Designing a minibinder against an ArnR1-like winged helix-turn-helix protein

The target is an ArnR1-like winged helix-turn-helix domain-containing protein from a Candidatus Bathyarchaeota archaeon.

Target sequence: MVLRKPAAYRSKIKIYVDMLEVIRREGGEAKPTKILYGANLSYDRFQKYISQLKEKEFIVEVKKNDGKILSYKLTDKAYNFLEEFKKVKRFIDAFGLTF

Starting binder sequence: SVEEYRDLFAFMKFLFEEIVYDEFEDEEDENEEEENEEEREFRRELIERARRAFEAAIEEFEREIGRTDDSEELRALLVRFFMYIMRYIRARRQ

In silico complex, binder last:
Amino acid sequence: MVLRKPAAYRSKIKIYVDMLEVIRREGGEAKPTKILYGANLSYDRFQKYISQLKEKEFIVEVKKNDGKILSYKLTDKAYNFLEEFKKVKRFIDAFGLTF
Amino acid sequence: SVEEYRDLFAFMKFLFEEIVYDEFEDEEDENEEEENEEEREFRRELIERARRAFEAAIEEFEREIGRTDDSEELRALLVRFFMYIMRYIRARRQ
């Protein structure tokens, strides 16, 4: 068994991108647990950040008929954000920099 | 190209203003449980001063980038802008 070191600090920018990329890779819509595990978040941090992403209109809730949340779906704003972020990442990678 | 670098700056500015500013608010609300009122007010004052310095730095970079028409100079300014902002973010988060 290989013990894994605790995750290093991630900036909020990196956390947002990680969460949005999980959803994008799932075809633009993902269940809460997929995002939580795919972005390596605790439940409390997931709840905080998913609420912030919704508030900023990067995602929308997809609800069941009873009003319970089934999944989260990327908005056009989120797709544009991820495209522009790739441009910035390519730029800073050329200089050996990271977020 | 000059236009591409200015577009990158606009997005970097958006990124830092829309996401990084939330971290200032989070810091004001977090870490309250172990502080008395005088300590909390002093820390809030430090955070507010940091926020204003951050805003002033962004405005200064915006002015410099806006008056620069040289591609190599713009690229250097963008790298310095990114490094400045990320050093600031990392220092506050340890």

All structures and outcomes here are model predictions, and experiments might show something different.

Q: What happens when binder Phe82, in helix 3, is changed to Val?

A: The replacement is predicted to destabilize the complex severely. Phe82 reaches target Ile92, Leu97, Thr98 and Phe99, whereas the shorter Val meets only Phe91 and Ile92. The binder settles differently, and its Tyr5 leaves target Phe91. A large ring seems needed to span this mostly hydrophobic patch. The starting design remains the current lead.

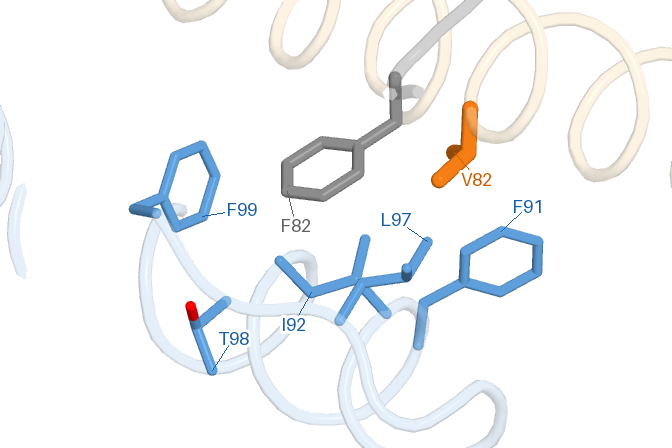
Binder Phe82 to Val, with the old side chain in gray, the new one in orange, and target Phe91, Ile92, Leu97, Thr98 and Phe99 in blue. These views use one predicted model apiece and draw its polar contacts as dashes; the text goes by what most predictions agree on, which may be fewer bonds.

Q: How does Glu18 to Arg, in the binder's helix 1, fare?

A: It underperforms in silico and is set aside. Glu18 makes a hydrogen bond, involving backbone, with target Lys56. Arg instead brings a positive charge close to that lysine, so repulsion is a likely cause. Binder Ile19 also loses touch with target Tyr16.

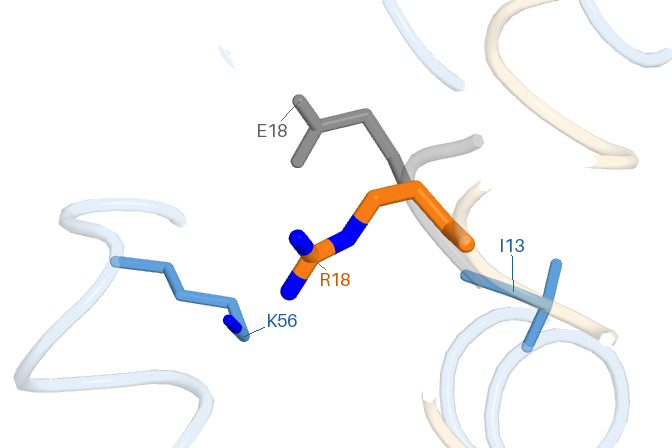
Glu18 to Arg near target Ile13 and Lys56, with the old binder laid onto the new pose.

Q: What about Glu30 to Leu, in a binder loop?

A: The predicted outcome is about the same, and the current lead stays. Glu30 forms a salt bridge with target Lys48, while Leu finds no lasting partner. That bridge appears dispensable, perhaps because binder Asp26 also pairs with Lys48.

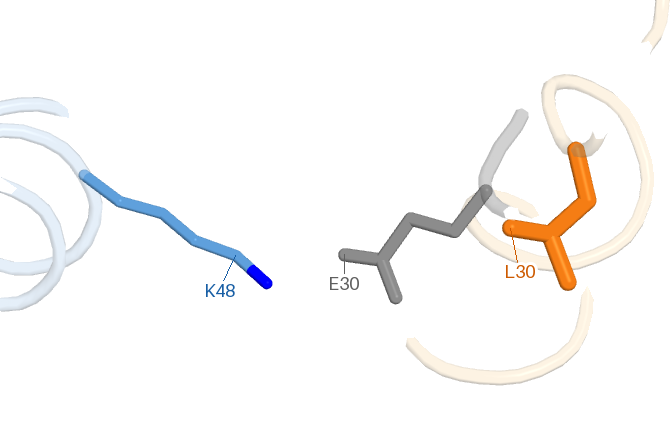
Glu30 to Leu beside target Lys48.

Q: What comes of making Arg75 to Tyr and Phe82 to Leu together in helix 3?

A: This variant underperforms the current lead by a wide margin in silico. Binder Arg75 lies against target Phe91 and Phe95, but Tyr keeps only Phe91. Leu82 holds target Ile92 and Leu97 and adds Phe91 and Phe95, yet gives up Thr98 and Phe99, and the binder moves on the target. Like Val, Leu falls short of the target's last two residues, though this variant cannot divide the blame between its replacements.

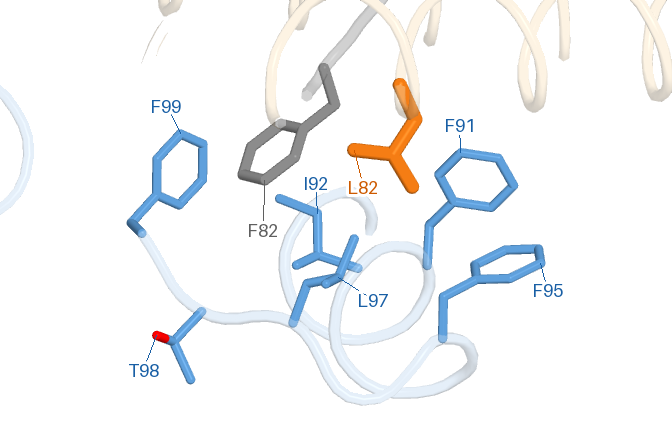
Phe82 to Leu among target Phe91, Ile92, Phe95, Leu97, Thr98 and Phe99.

Q: What does Glu23 to Arg do in helix 1?

A: It is expected to hurt binding and is not kept. Binder Glu23 rests against target Lys12 and hydrogen bonds to its backbone. Arg makes no persistent contact, and binder Asp22 and Asp26 lose their contacts with Lys12 too. A positive side chain probably fits poorly beside a lysine that the binder surrounds with acids.

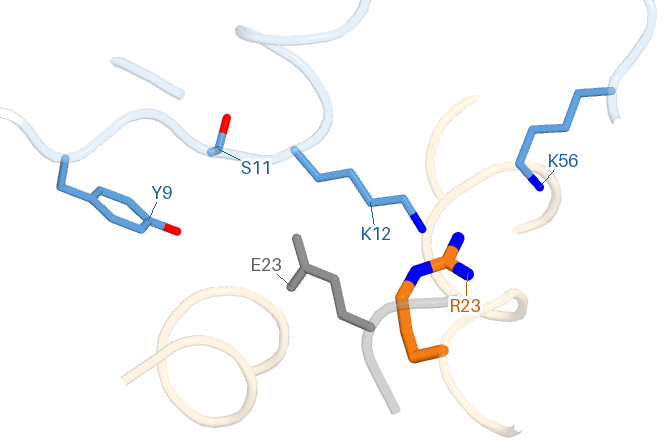
Glu23 to Arg near target Tyr9, Ser11, Lys12 and Lys56.

Q: And Arg75 to Tyr on its own?

A: A large destabilization of the complex is predicted. The binder can no longer be placed reliably on the target, so there are no new contacts to interpret. The flexible stem of Arg may lie along target Phe91 and Phe95 in a way that a rigid ring cannot. This replacement alone could account for the earlier paired result, and it is dropped.

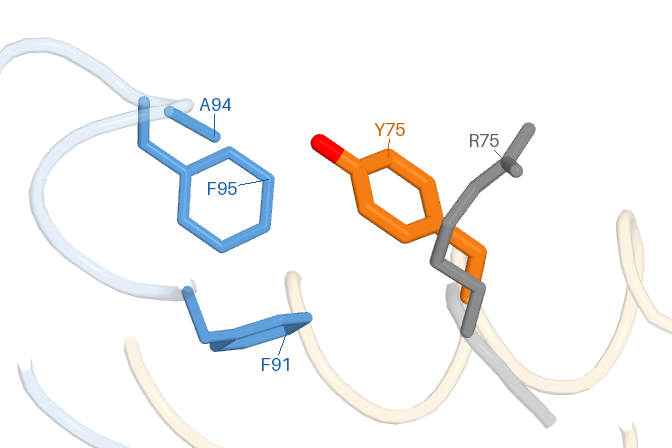
Arg75 to Tyr beside target Phe91, Ala94 and Phe95.

Q: How does the binder respond to Met12 to Val, in helix 1?

A: It underperforms badly in silico, leaving the current lead in place. Binder Met12 nestles against target Val88 and Phe91, and with Val no trustworthy bound arrangement emerges. Both side chains are hydrophobic, but Val is shorter and branches close to the backbone, so it plausibly cannot fill the same space.

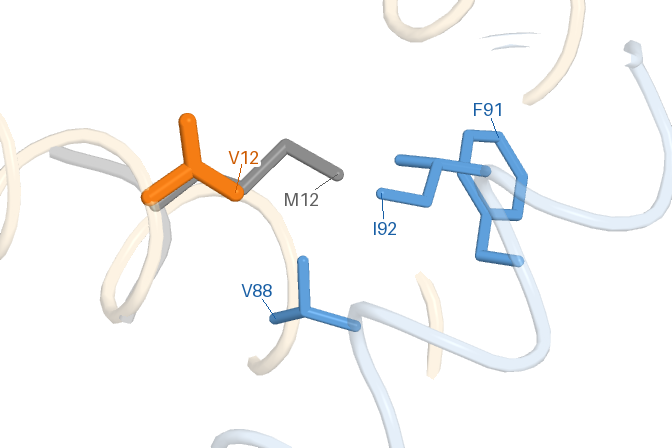
Met12 to Val near target Val88, Phe91 and Ile92.

Q: What follows from Asp22 to Ser in helix 1, combined with Arg93 to Phe in helix 3?

A: The pair is predicted to stabilize the complex, and this variant becomes the current lead. Binder Asp22 touches target Lys12 and forms a salt bridge with Lys56, whereas Ser hydrogen bonds to Lys12. Binder Arg93 leans on target Tyr9. Phe only grazes that ring, but neighboring binder Gln94 now meets it. A small hydroxyl may suit the space beside Lys12, although neither replacement is tried alone and neither can claim the gain.

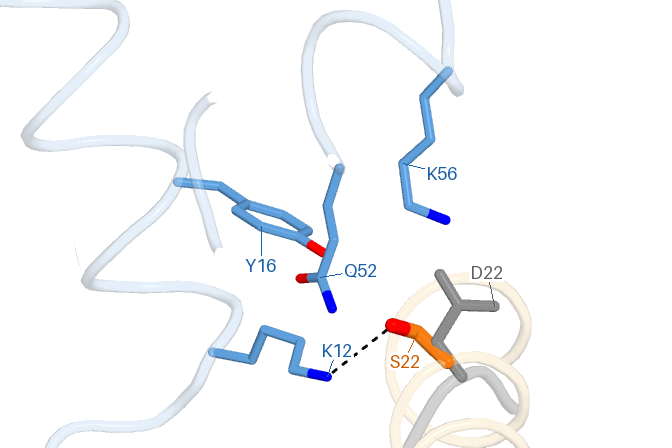
Asp22 to Ser among target Lys12, Tyr16, Gln52 and Lys56.

Q: Where does Arg90 to Met, in helix 3, leave the design?

A: The replacement is expected to hurt binding greatly and is discarded. Binder Arg90 hydrogen bonds to the backbone of target Thr98 and Phe99, at the end of the chain shown. Met is also long but cannot donate such bonds, and the variant has no dependable position on the target. Those polar links probably anchor the target's tail.

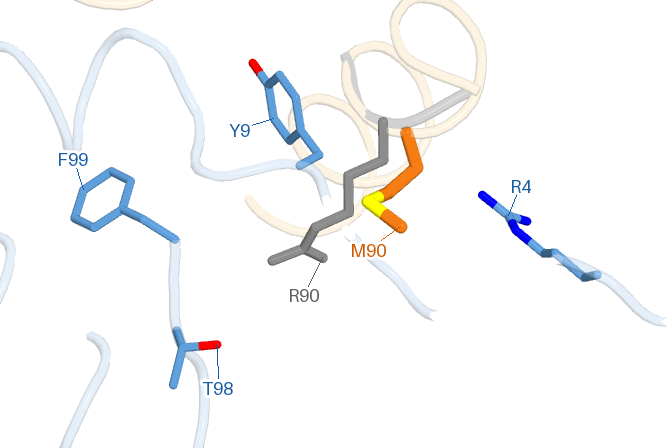
Arg90 to Met near target Arg4, Tyr9, Thr98 and Phe99, with the variant laid onto the earlier design's pose.

Q: What is the effect of Ile19 to Val in helix 1?

A: This variant outperforms the current lead in silico and takes its place. Val touches the same target residues as Ile: Lys12, Ile13 and Tyr16. Binder Ser22 gains a hydrogen bond to target Tyr16, although binder Glu25 comes near the similarly charged target Glu55. Trimming one carbon may let the helix sit more comfortably, but the contacts at position 19 do not themselves explain the gain.

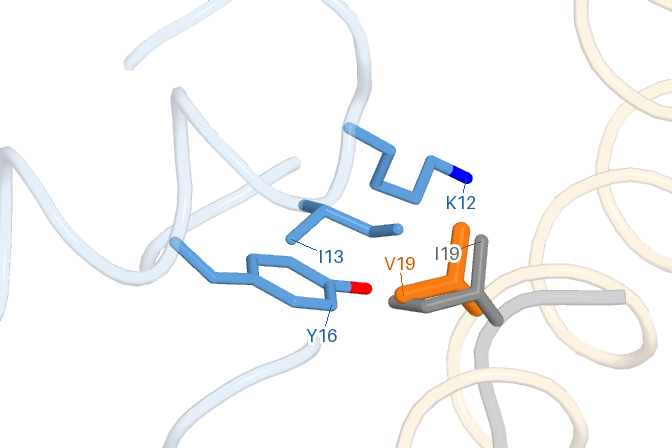
Ile19 to Val against target Lys12, Ile13 and Tyr16.

Q: What about binder Arg92 to Leu, in helix 3?

A: It is predicted to destabilize the complex strongly and is not adopted. Neither side chain makes lasting contact with the target. The losses appear in helix 1, where binder Glu18 gives up a hydrogen bond to target Lys56, and binder Val19 and Ser22 part from target Tyr16. Arg92 may help hold the binder's own shape, but the cause is not evident.

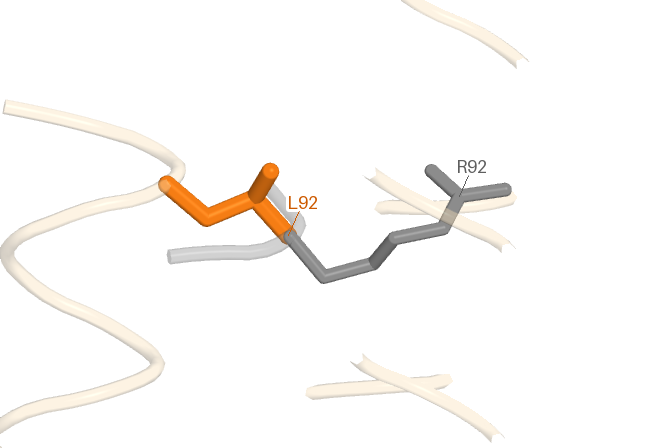
Binder Arg92 to Leu, with no target residue close enough to be drawn.

Q: How do Val19 to Trp in helix 1 and Leu78 to Ile in helix 3 work together?

A: They make no clear difference in silico, so the current lead keeps Val19 and Leu78. Trp retains target Lys12 and Ile13, trading Tyr16 for Ser11 and Phe99, and Ile78 touches target Phe91 just as Leu does. Meanwhile binder Met12 loses target Val88 and Phe91, and binder Phe16 loses target Ile13. Gains and losses may cancel, though the two replacements cannot be judged separately.

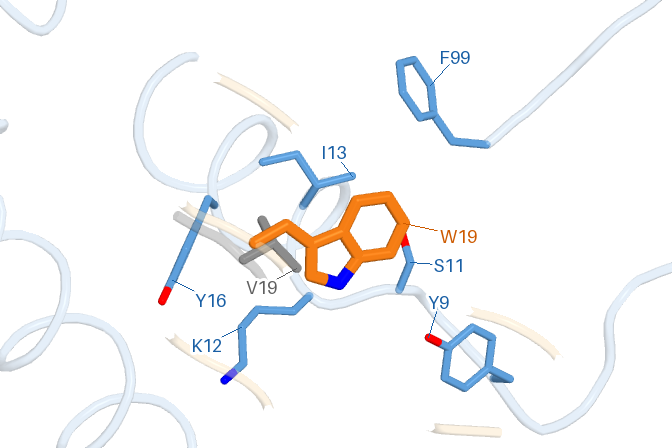
Val19 to Trp among target Tyr9, Ser11, Lys12, Ile13, Tyr16 and Phe99.

Q: What happens with Glu18 to Thr in helix 1?

A: It is expected to help binding, and the variant becomes the current lead. By this stage binder Glu18 has both a hydrogen bond and a salt bridge with target Lys56, while Thr simply rests against that lysine. Taken with the Arg variant, this suggests that the site dislikes positive charge without requiring negative charge. An exposed salt bridge often gains little over contact with water, so a compact neutral residue may be the easier fit.

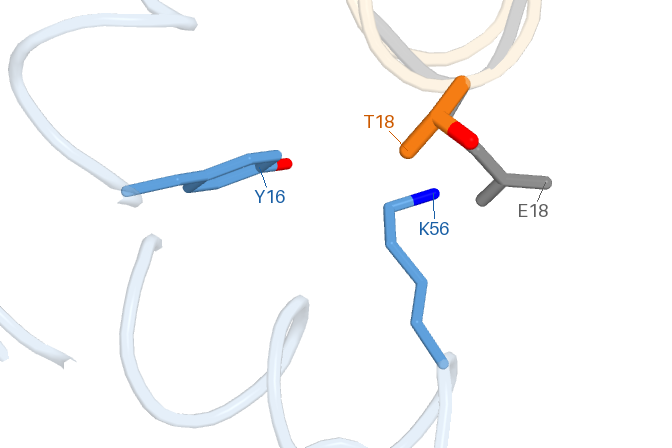
Glu18 to Thr near target Tyr16 and Lys56.

Q: How does binder Arg92 to Leu fare now that Thr18 is present?

A: It underperforms in silico again, though less sharply, and Arg92 stays. Position 92 still has no regular partner on the target, and binder Val19 once more loses target Tyr16. The repeat supports an indirect role for this arginine without revealing what that role is.

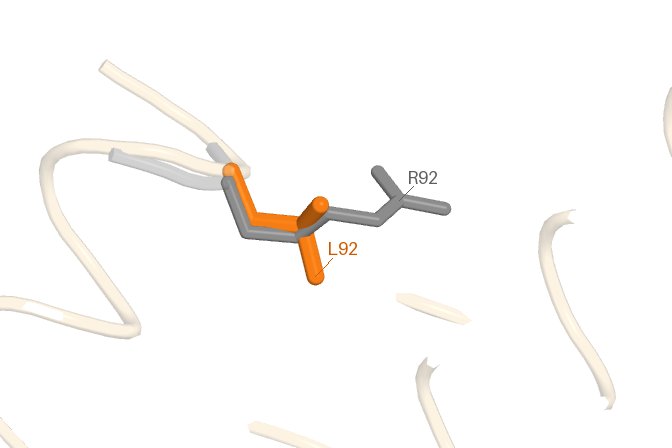
Binder Arg92 to Leu in the design carrying Thr18, with no target residue near enough to be drawn.

Q: What does Leu15 to Ile do in helix 1?

A: The model predicts that it destabilizes the complex, so Leu15 is retained. Binder Leu15 touches target Ile13, Phe81, Phe85 and Phe99. Ile keeps Phe81 and Phe85 and adds Val88, but loses Ile13 and Phe99. One turn away, binder Phe11 slips off target Phe81, Phe85 and Val88 and picks up Lys87. Since Leu and Ile are the same size, the position of the branch is probably what matters.

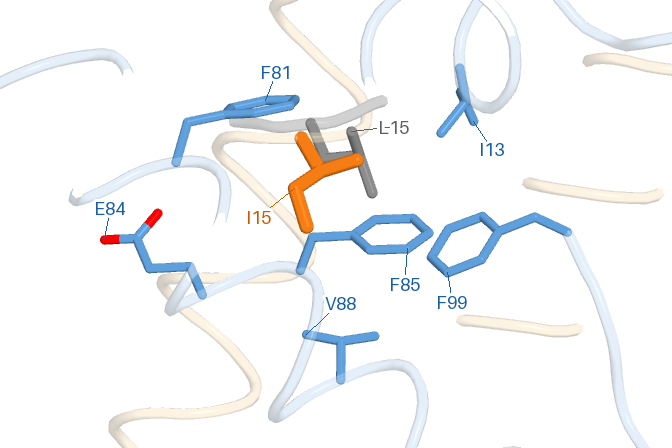
Leu15 to Ile among target Ile13, Phe81, Glu84, Phe85, Val88 and Phe99.

Q: And Arg75 to Gln, in helix 3?

A: It is expected neither to help nor to hurt appreciably, and the current lead is unchanged. Gln lies against target Phe91 and Phe95 just as Arg does. Alongside the Tyr result, this suggests that a slender, flexible side chain matters more here than a positive charge.

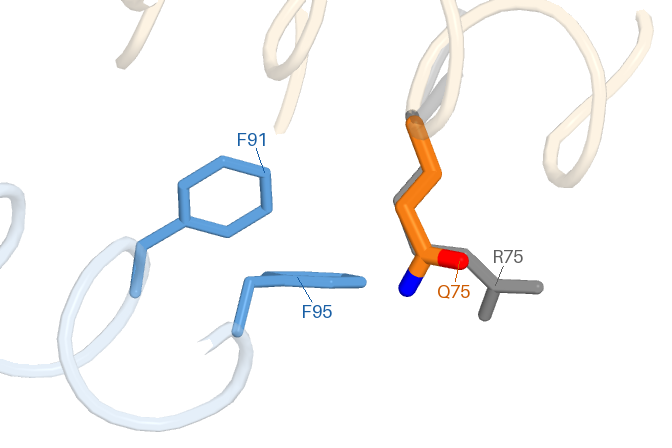
Arg75 to Gln against target Phe91 and Phe95.

The best design overall carries Glu18 to Thr, Ile19 to Val, Asp22 to Ser and Arg93 to Phe. It far outperforms the starting design in silico, and its interface is predicted with confidence.

Final binder sequence: SVEEYRDLFAFMKFLFETVVYSEFEDEEDENEEEENEEEREFRRELIERARRAFEAAIEEFEREIGRTDDSEELRALLVRFFMYIMRYIRARFQ

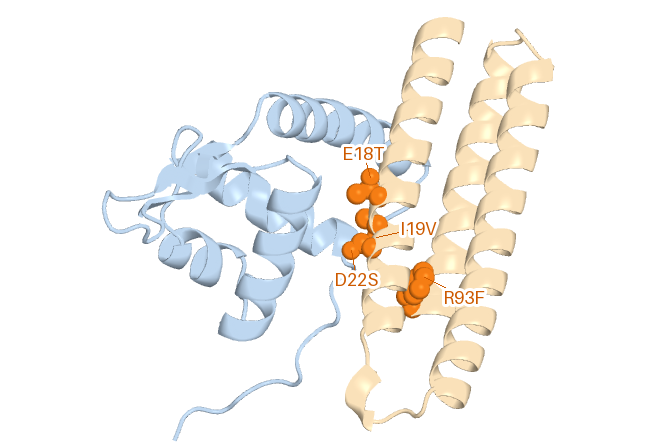
The whole final complex, with the target in pale blue, the binder in pale orange and the side chains that differ from the start as orange spheres.

The predictions favor a binder that closely matches the target's hydrophobic face, formed by Ile13, Phe81, Phe85, Val88, Phe91, Ile92, Phe95, Leu97 and Phe99. Binder Met12, Leu15 and Phe82 are favored over the shorter or differently branched residues tried. Binder Tyr5, Leu8, Phe11, Phe14, Phe16, Leu78, Val79, Met83 and Met86 complete that surface, though none is tested alone. Binder position 75 suits flexible Arg or Gln, and position 90 suits Arg, which bonds to the backbone of the target's tail.

Near target Lys12, Tyr16 and Lys56, the predictions favor compact residues, namely binder Thr18, Val19 and, less certainly, Ser22, with the acidic Glu23 and Asp26 kept beside the target's Lys12. They argue against Arg at binder position 18 or 23, Tyr at 75, Met at 90, and Leu at 92, even though that last position has no steady contact with the target.